Q: The target is 8-oxo-dGTP diphosphatase from Ligilactobacillus: MLKVAASVIVKDGKILAARRKAERIGGGYWEFPGGKVEANETPKQACQREVLEELGDEAEILERLKVKRHYQTPYGSLEIDFFWTRLKTFNLKHVAASEYRWLTKEELWDVDWLEASKPAVSLIAQTNLEKYDE

The starting binder is a nanobody: EVQLLESGGGEVQPGGSLRLSCAASGFTFSDYIMSWYRQAPGKQREWVSHIRKDGRTYYAESVKGRFTISRDNAKNTLYLQMSSLRAEDTAVYYCARVNVIGYLEYIVWGQGTLVTVKP

This is the structural model for those sequences.
């Protein structure tokens, strides 16, 4: 069972999207910051670690987005969790991505999302972001 | 069984051109991102270019303007047209089928074809 955790970061009614570097698999596509959950951590802990590594910031990891979690793939079972996330400083360091964008709800589909991100994007479009915004 | 068979490598002079081909079988070619990588002696394998299912192309900075990736979905073939070749382009070139599922990256590698640009 492979586990992935990603952060839906909210600020001022917008969410943060990260563009994968061209040289990576899926380069040029957009995603939420995140990565593989390691054996010694929870999905929320993985989000905190990935936000620090990718963005250089501390994060408060809130509740999980209620979207499909479990997938069967040609490579085995996969679990993906997305968490509403607040950053501490918002002084982003652009270490892992080629580009970052803060998207309004109207702009959500202006970028080419990785397929695994699309259920989360659809839920975001239907969610009042004020609950998670600070 | 997934197979990726590269051809078209060889020796060229600086400034010369080569066209690499990759014959693909064992999967639905048009459903995948296809990529070229290369590995020079003593160095790590590095990304050269990829082409999306919709035909959009991306290139490493070191090859932009000199290399052109293309695909022929009817023939299940990936191409790399290389021009203005330099000594630093000498490497084994690998065709790769790539996929992202979740946030996990998956690569199937070809055998490689050697390109030598004479000093």
């Amino acid at each position: 069972m492979l586990k992935v955790a990603a952060s839906v970061i909210v600020k001022d009614g917008k969410i943060l999207a990260a563009r994968r570097k061209a040289e990576r698999i899926g380069g040029g596509y957009w995603e939420f910051p995140g990565g593989k959950v390691e054996a010694n951590e929870t999905p929320k802990q993985a989000c905190q670690r990935e936000v620090l590594e990718e963005l250089g910031d501390e994060a408060e990891i809130l509740e999980r987005l209620k979207v499909k979690r479990h997938y069967q793939t040609p490579y085995g079972s996969l679990e993906i969790d997305f968490f509403w996330t607040r950053l501490k400083t918002f002084n982003l360091k652009h270490v892992a991505a080629s580009e970052y964008r803060w998207l309004t709800k109207e702009e959500l589909w202006d970028v080419d999302w990785l397929e695994a991100s699309k259920p989360a994007v659809s839920l975001i479009a239907q969610t009042n972001l004020e609950k998670y915004d600070e | 069984e997934v197979q990726l068979l590269e051809s078209g490598g060889g020796e060229v002079q600086p400034g010369g051109s080569l066209r690499l081909s990759c014959a693909a079988s064992g999967f639905t070619f048009s459903d995948y991102i296809m990529s070229w990588y290369r590995q020079a002696p003593g160095k790590q394998r590095e990304w050269v270019s990829h082409i999306r299912k919709d035909g959009r192309t991306y290139y490493a900075e070191s090859v932009k303007g000199r290399f052109t990736i293309s695909r022929d979905n009817a023939k299940n073939t990936l191409y790399l047209q290389m021009s203005s070749l330099r000594a630093e382009d000498t490497a084994v070139y690998y065709c790769a089928r790539v996929n992202v599922i979740g946030y996990l990256e998956y690569i199937v590698w070809g055998q490689g074809t050697l390109v030598t640009v004479k000093p």

A: Every structure and binding effect discussed here is computed rather than measured.

Q: Numbering each chain sequentially, what does p.His50Leu do in the binder's CDR2 loop?

A: It underperforms the starting design in silico. His50 rests against the target's Gly27 and hydrogen-bonds to its backbone. Leucine's side chain cannot form that bond, which may be why the candidate has no reliably predicted binding position. The starting design remains the incumbent.

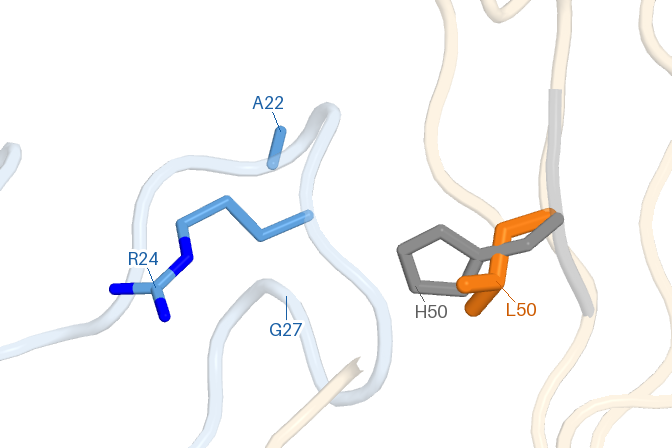
The p.His50Leu variant is overlaid on the incumbent's pose, with the old side chain gray, the new one orange, and target residues Ala22, Arg24 and Gly27 blue. Dashes in these pictures mark polar contacts in a single prediction; only those that persist from model to model count as bonds in the text.

Q: What about p.Glu105Pro, in CDR3?

A: It is predicted to be deleterious and is dropped. Glu105 forms salt bridges with the target's Arg20 and Arg24 and touches its Ile25. The mutant's placement is uncertain, but losing the negative charge and constraining the loop are both plausible costs.

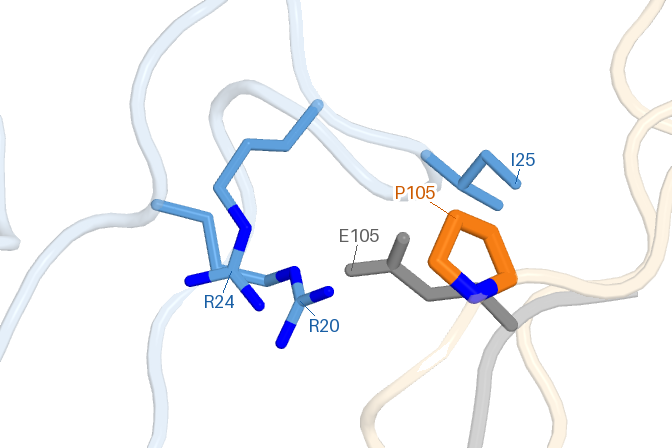
The p.Glu105Pro variant is superimposed on the incumbent beside target residues Arg20, Arg24 and Ile25.

Q: And one position along, p.Tyr106Pro?

A: Predicted binding is weaker, so the incumbent stays. Tyr106 lies against Tyr75 in a target loop, whereas the proline candidate yields no dependable complex. The missing ring, an altered backbone or both could be responsible.

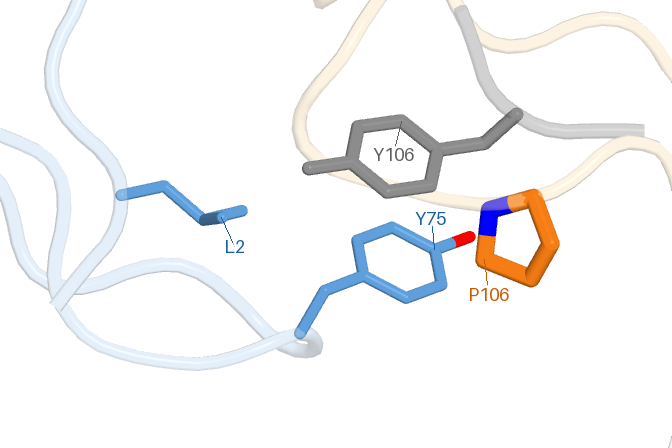
An overlay on the incumbent shows p.Tyr106Pro with target residues Leu2 and Tyr75.

Q: How does p.Leu104Ile fare, also in CDR3?

A: It outperforms the incumbent by a wide margin in silico and replaces it. Leu104 contacts Leu2 and Val4 on a target strand; isoleucine keeps both and also reaches the target's Lys36. The two side chains are equal in size, so branching closer to the backbone probably gives a better fit in this setting.

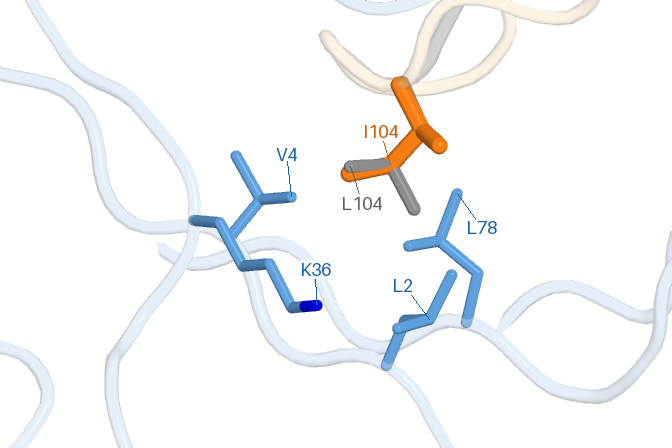
The p.Leu104Ile mutation appears among target residues Leu2, Val4, Lys36 and Leu78.

Q: With Ile104 in the binder, what does p.Tyr106Arg do?

A: Predicted binding is much weaker, and tyrosine is retained. A flexible, positively charged chain replaces the ring that meets the target's Tyr75. No trustworthy arrangement emerges, so poorer packing there is only an inference.

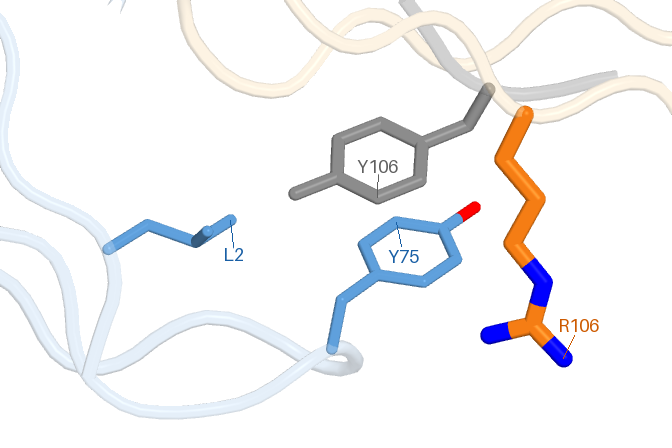
The p.Tyr106Arg variant is laid over the incumbent near target residues Leu2 and Tyr75.

Q: What if CDR3 takes p.Asn99Leu and p.Tyr103Thr together?

A: The pair is predicted to be strongly deleterious, and neither is kept. Asn99 only grazes the target's Ile25 and Tyr75. Tyr103, however, contacts target residues Val4, Ala6, Glu31 and Gly34 and hydrogen-bonds to the Phe32 backbone. Threonine may be too short to do that job, but the candidate cannot be placed with confidence, and the effects of the two mutations cannot be separated.

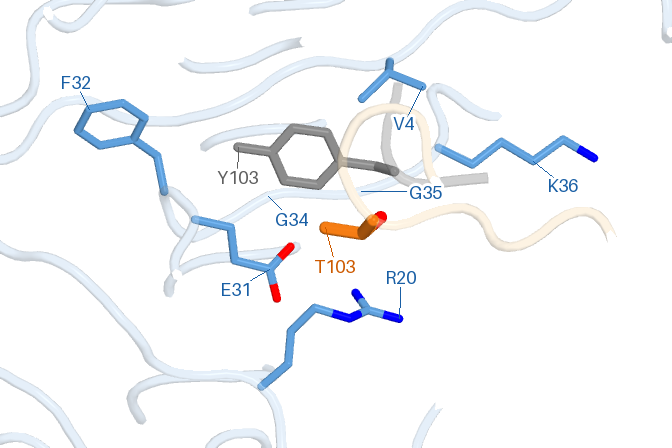
The p.Tyr103Thr mutation is shown with target residues including Val4, Glu31, Phe32 and Gly34.

Q: And p.Val98Glu with p.Val100Asp, in the same loop?

A: This candidate underperforms badly in silico and is set aside. Both valines touch the target's Ile25, and Val100 also meets its Leu114. The new geometry is unresolved. Moving carboxylates out of water and against such a hydrophobic patch is probably costly, though either mutation could account for the loss.

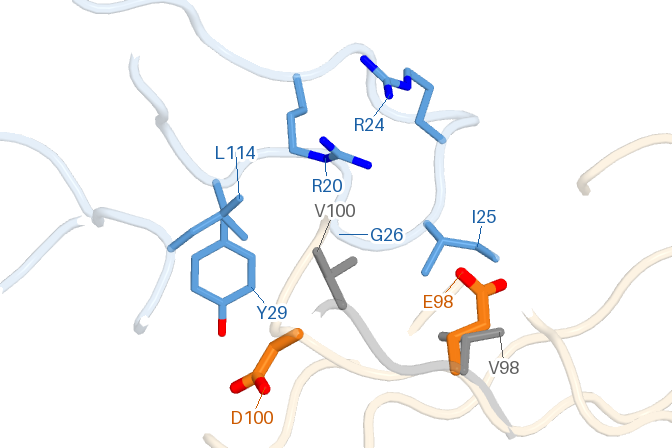
The p.Val98Glu and p.Val100Asp mutations are overlaid on the incumbent near target residues Arg20, Arg24, Ile25 and Leu114.

Q: Still in CDR3, what is the effect of p.Tyr106Leu?

A: It is predicted to be markedly deleterious, so the incumbent keeps its tyrosine. Leucine is hydrophobic but lacks the flat ring that Tyr106 sets against the target's Tyr75, which suggests that hydrophobicity alone is not enough here. The modelled complex is too uncertain to say what leucine touches.

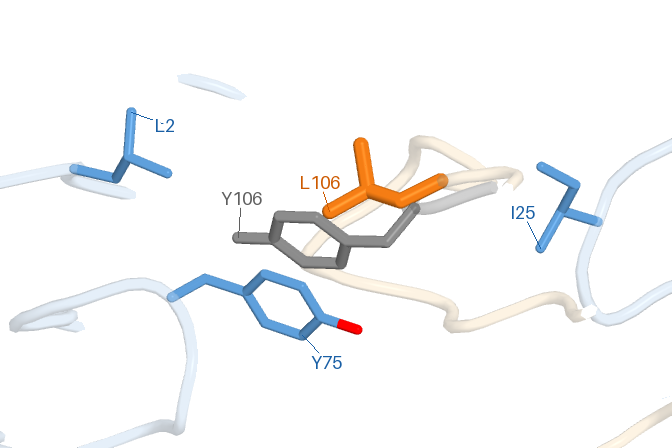
The p.Tyr106Leu variant is overlaid on the incumbent's pose with target residues Leu2, Ile25 and Tyr75.

Q: What happens with p.Tyr103Lys?

A: Predicted binding is much stronger, making this the new incumbent. Lysine preserves the contacts with the target's Val4 and Gly34 and the hydrogen bond to its Phe32 backbone. It gives up the target's Ala6 but forms a salt bridge with Glu31, which tyrosine merely rests against. A long chain delivering a positive charge to that acid likely explains the gain, even though the binder's Arg56 now sits near the similarly charged target Arg19.

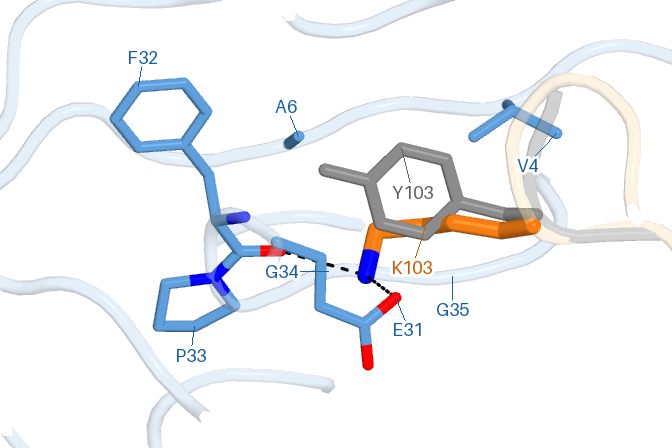
The p.Tyr103Lys mutation is surrounded by target residues including Val4, Ala6, Glu31, Phe32 and Gly34.

Q: How about p.Arg52Trp in CDR2 with p.Asn99Ile in CDR3?

A: Together they are predicted to be highly deleterious, and the incumbent holds. Arg52 forms a salt bridge with the target's Asp112, hydrogen-bonds to its Gly28 backbone and leans on its Tyr29, while lying near its positive Arg19. Asn99 just brushes the target's Ile25. A bulky tryptophan might not fit, but with two mutations and no reliable complex, the cause stays open.

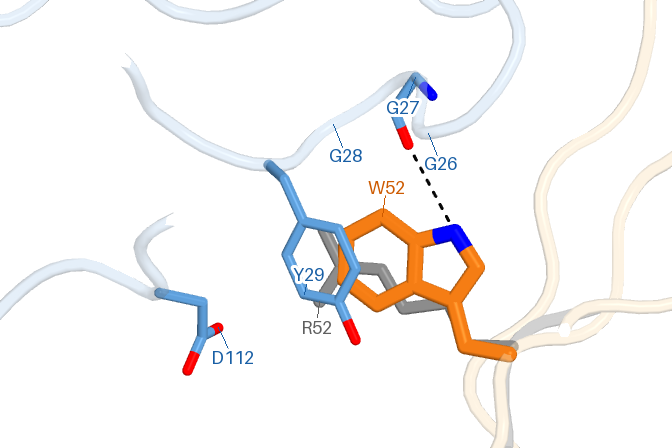
The p.Arg52Trp mutation is drawn beside target residues Gly26 through Tyr29 and Asp112.

Q: What does p.Arg52Asn do alone?

A: It is predicted to be neutral, so arginine stays. Asparagine still touches the target's Tyr29, losing the salt bridge and backbone bond but also the possible repulsion from its Arg19. Elsewhere, binder Tyr58 gains a hydrogen bond to that Arg19, binder Val100 reaches target Arg20, and binder Asp54 approaches the likewise negative target Asp112. These gains and losses may cancel.

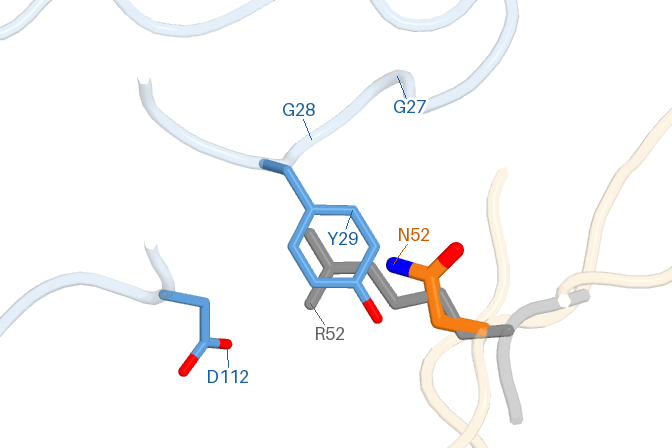
A close-up shows p.Arg52Asn with target residues Gly27, Gly28, Tyr29 and Asp112.

Q: Back in CDR3, what about p.Tyr106Ile?

A: It underperforms in silico and is not adopted. Isoleucine maintains contact with the target's Tyr75 and adds its Pro74, but the binder's Arg97 loses its hydrogen bond to Tyr75. Binder Ile101 also meets target Tyr71, binder Tyr58 bonds to target Arg19, and binder Asp54 nears target Asp112. The aromatic ring may organize the surroundings of Tyr75 in a way that aliphatic packing does not.

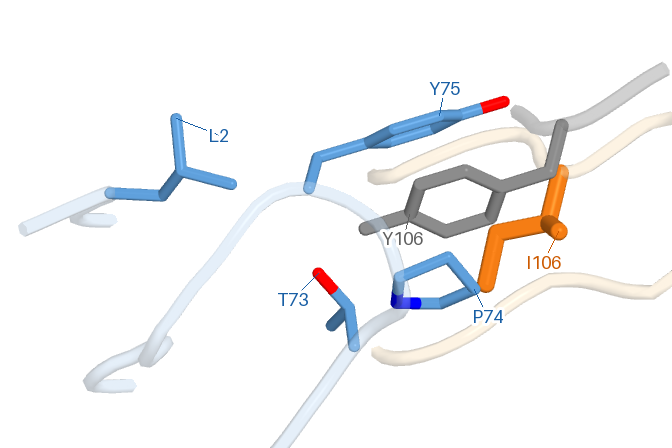
The p.Tyr106Ile mutation appears with target residues Leu2, Thr73, Pro74 and Tyr75.

Q: What comes of p.Arg56Ile in CDR2 combined with p.Asn99Glu in CDR3?

A: The combination is predicted to be beneficial, and both enter the incumbent. Where Asn99 hardly reaches the target, Glu99 lies against its Tyr75 and hydrogen-bonds to it, a natural pairing of carboxylate and hydroxyl. Ile56 makes no lasting contact, giving up both a salt bridge to target Asp112 and an unfavorable closeness to target Arg19.

Meanwhile, binder Tyr58 bonds to Arg19 and binder Val100 touches target Arg20, although binder Arg52 loses its bond to target Gly28 and binder Asp54 nears Asp112. Either mutation, or both, could supply the benefit.

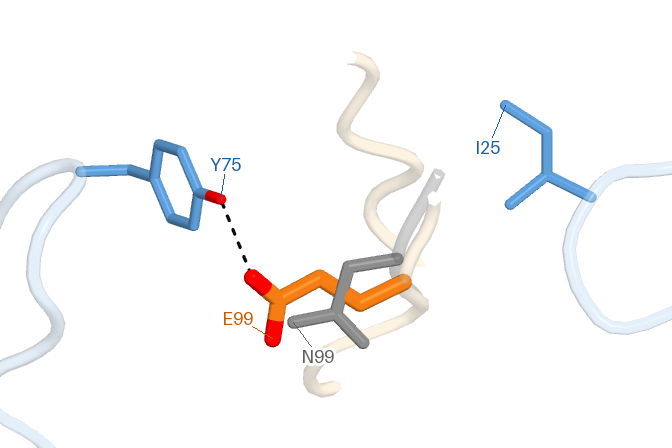
The p.Asn99Glu mutation is shown beside target residues Ile25 and Tyr75.

Q: How does p.Tyr58Asn fare in CDR2?

A: Predicted binding is weaker, and the incumbent is unchanged. Tyr58 hydrogen-bonds to the target's Arg19 and covers its Ala22 and Gly28. Asparagine retains only the Ala22 contact, presumably because it is too short to span the rest.

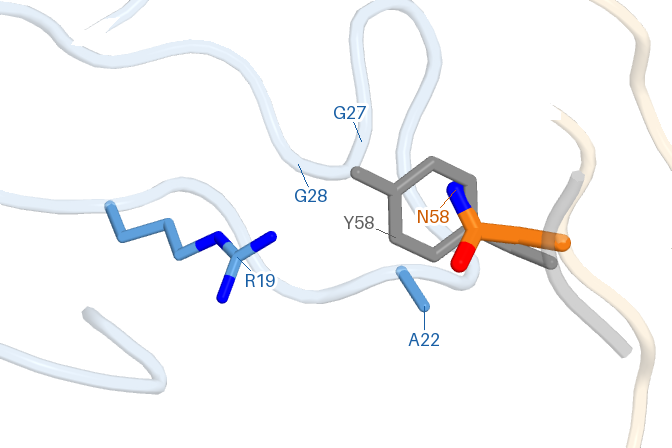
A close-up places p.Tyr58Asn among target residues Arg19, Ala22, Gly27 and Gly28.

Q: And p.Val98Leu with p.Ile104Leu, both in CDR3?

A: Predicted binding is about the same, so neither is carried forward. Leu98 still meets the target's Ile25, and Leu104 here reaches its Leu2, Val4 and Lys36, as isoleucine does. Packing is lost between binder Glu99 and target Tyr75, and between binder Val100 and target Arg20. Leucine's access to Lys36 in this background may be why isoleucine's earlier advantage does not show, though Leu98 could also be compensating.

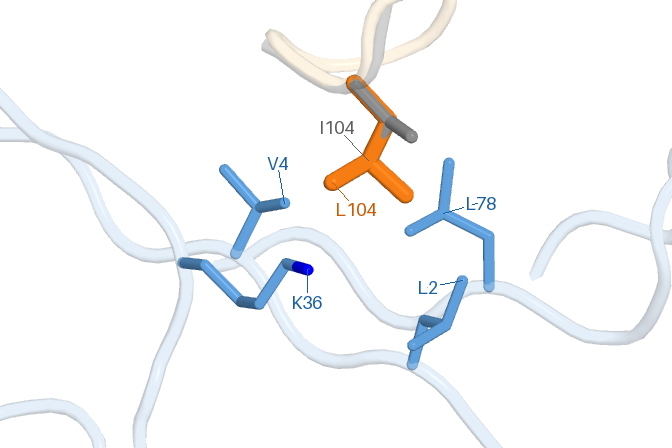
The p.Ile104Leu mutation is drawn with target residues Leu2, Val4, Lys36 and Leu78.

Q: What does p.Arg52Phe do in CDR2?

A: It underperforms by a large margin in silico and is discarded. Phenylalanine keeps contact with the target's Tyr29 and adds its Gly26 and Gly27, but forfeits the Asp112 salt bridge. The binder's His50 leaves Gly27 to bond with the backbone of target Arg24, and the binder's Ile33 loses Tyr29. Since asparagine is tolerated without the salt bridge, the ring's disturbance of its neighbors seems a likelier cause, although that earlier candidate still has Arg56.

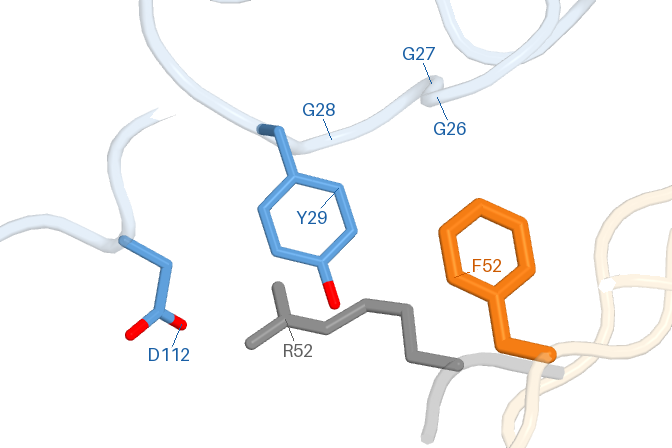
The p.Arg52Phe mutation appears beside target residues Gly26 through Tyr29 and Asp112.

Q: Which design is best overall?

A: The one carrying p.Arg56Ile, p.Asn99Glu, p.Tyr103Lys and p.Leu104Ile. It far outperforms the starting design in silico, and its interface is modelled with confidence.

Its sequence is: EVQLLESGGGEVQPGGSLRLSCAASGFTFSDYIMSWYRQAPGKQREWVSHIRKDGITYYAESVKGRFTISRDNAKNTLYLQMSSLRAEDTAVYYCARVEVIGKIEYIVWGQGTLVTVKP

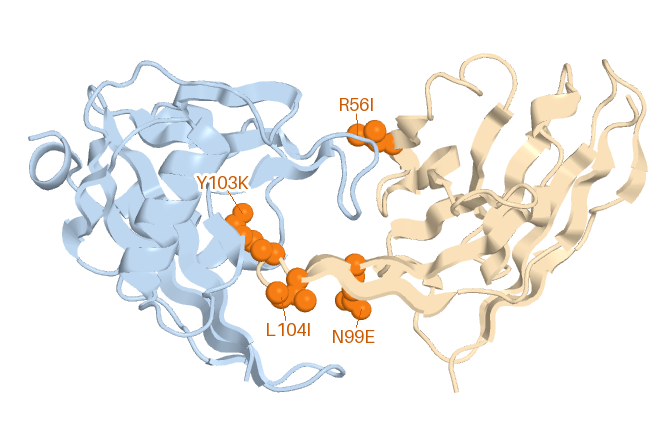
The whole complex shows the target in pale blue and the binder in pale orange, with side chains that differ from the start as orange spheres.

Q: What does this target want from a binder?

A: In CDR3, the predictions favor a long, positive Lys103 for the target's Glu31 and an acidic Glu105 for its Arg20 and Arg24. They favor hydrophobic side chains at binder positions 98 and 100 around target Ile25, and one at 104 that reaches target Leu2, Val4 and Lys36, with isoleucine best supported. Around the target's Tyr75, they prefer the binder's aromatic Tyr106 with hydrogen bonds from Arg97 and Glu99, though Glu99 is supported only together with Ile56.

In CDR2, they favor His50 for bonding to the target's Gly27 backbone and Tyr58 for reaching its Arg19. Binder position 52 accepts polar arginine or asparagine. The predictions argue against aromatic bulk at 52, proline at 105 or 106, and arginine or aliphatic residues at 106. On the evidence of paired mutations only, they also discourage acids at 98 and 100 and a short side chain at 103.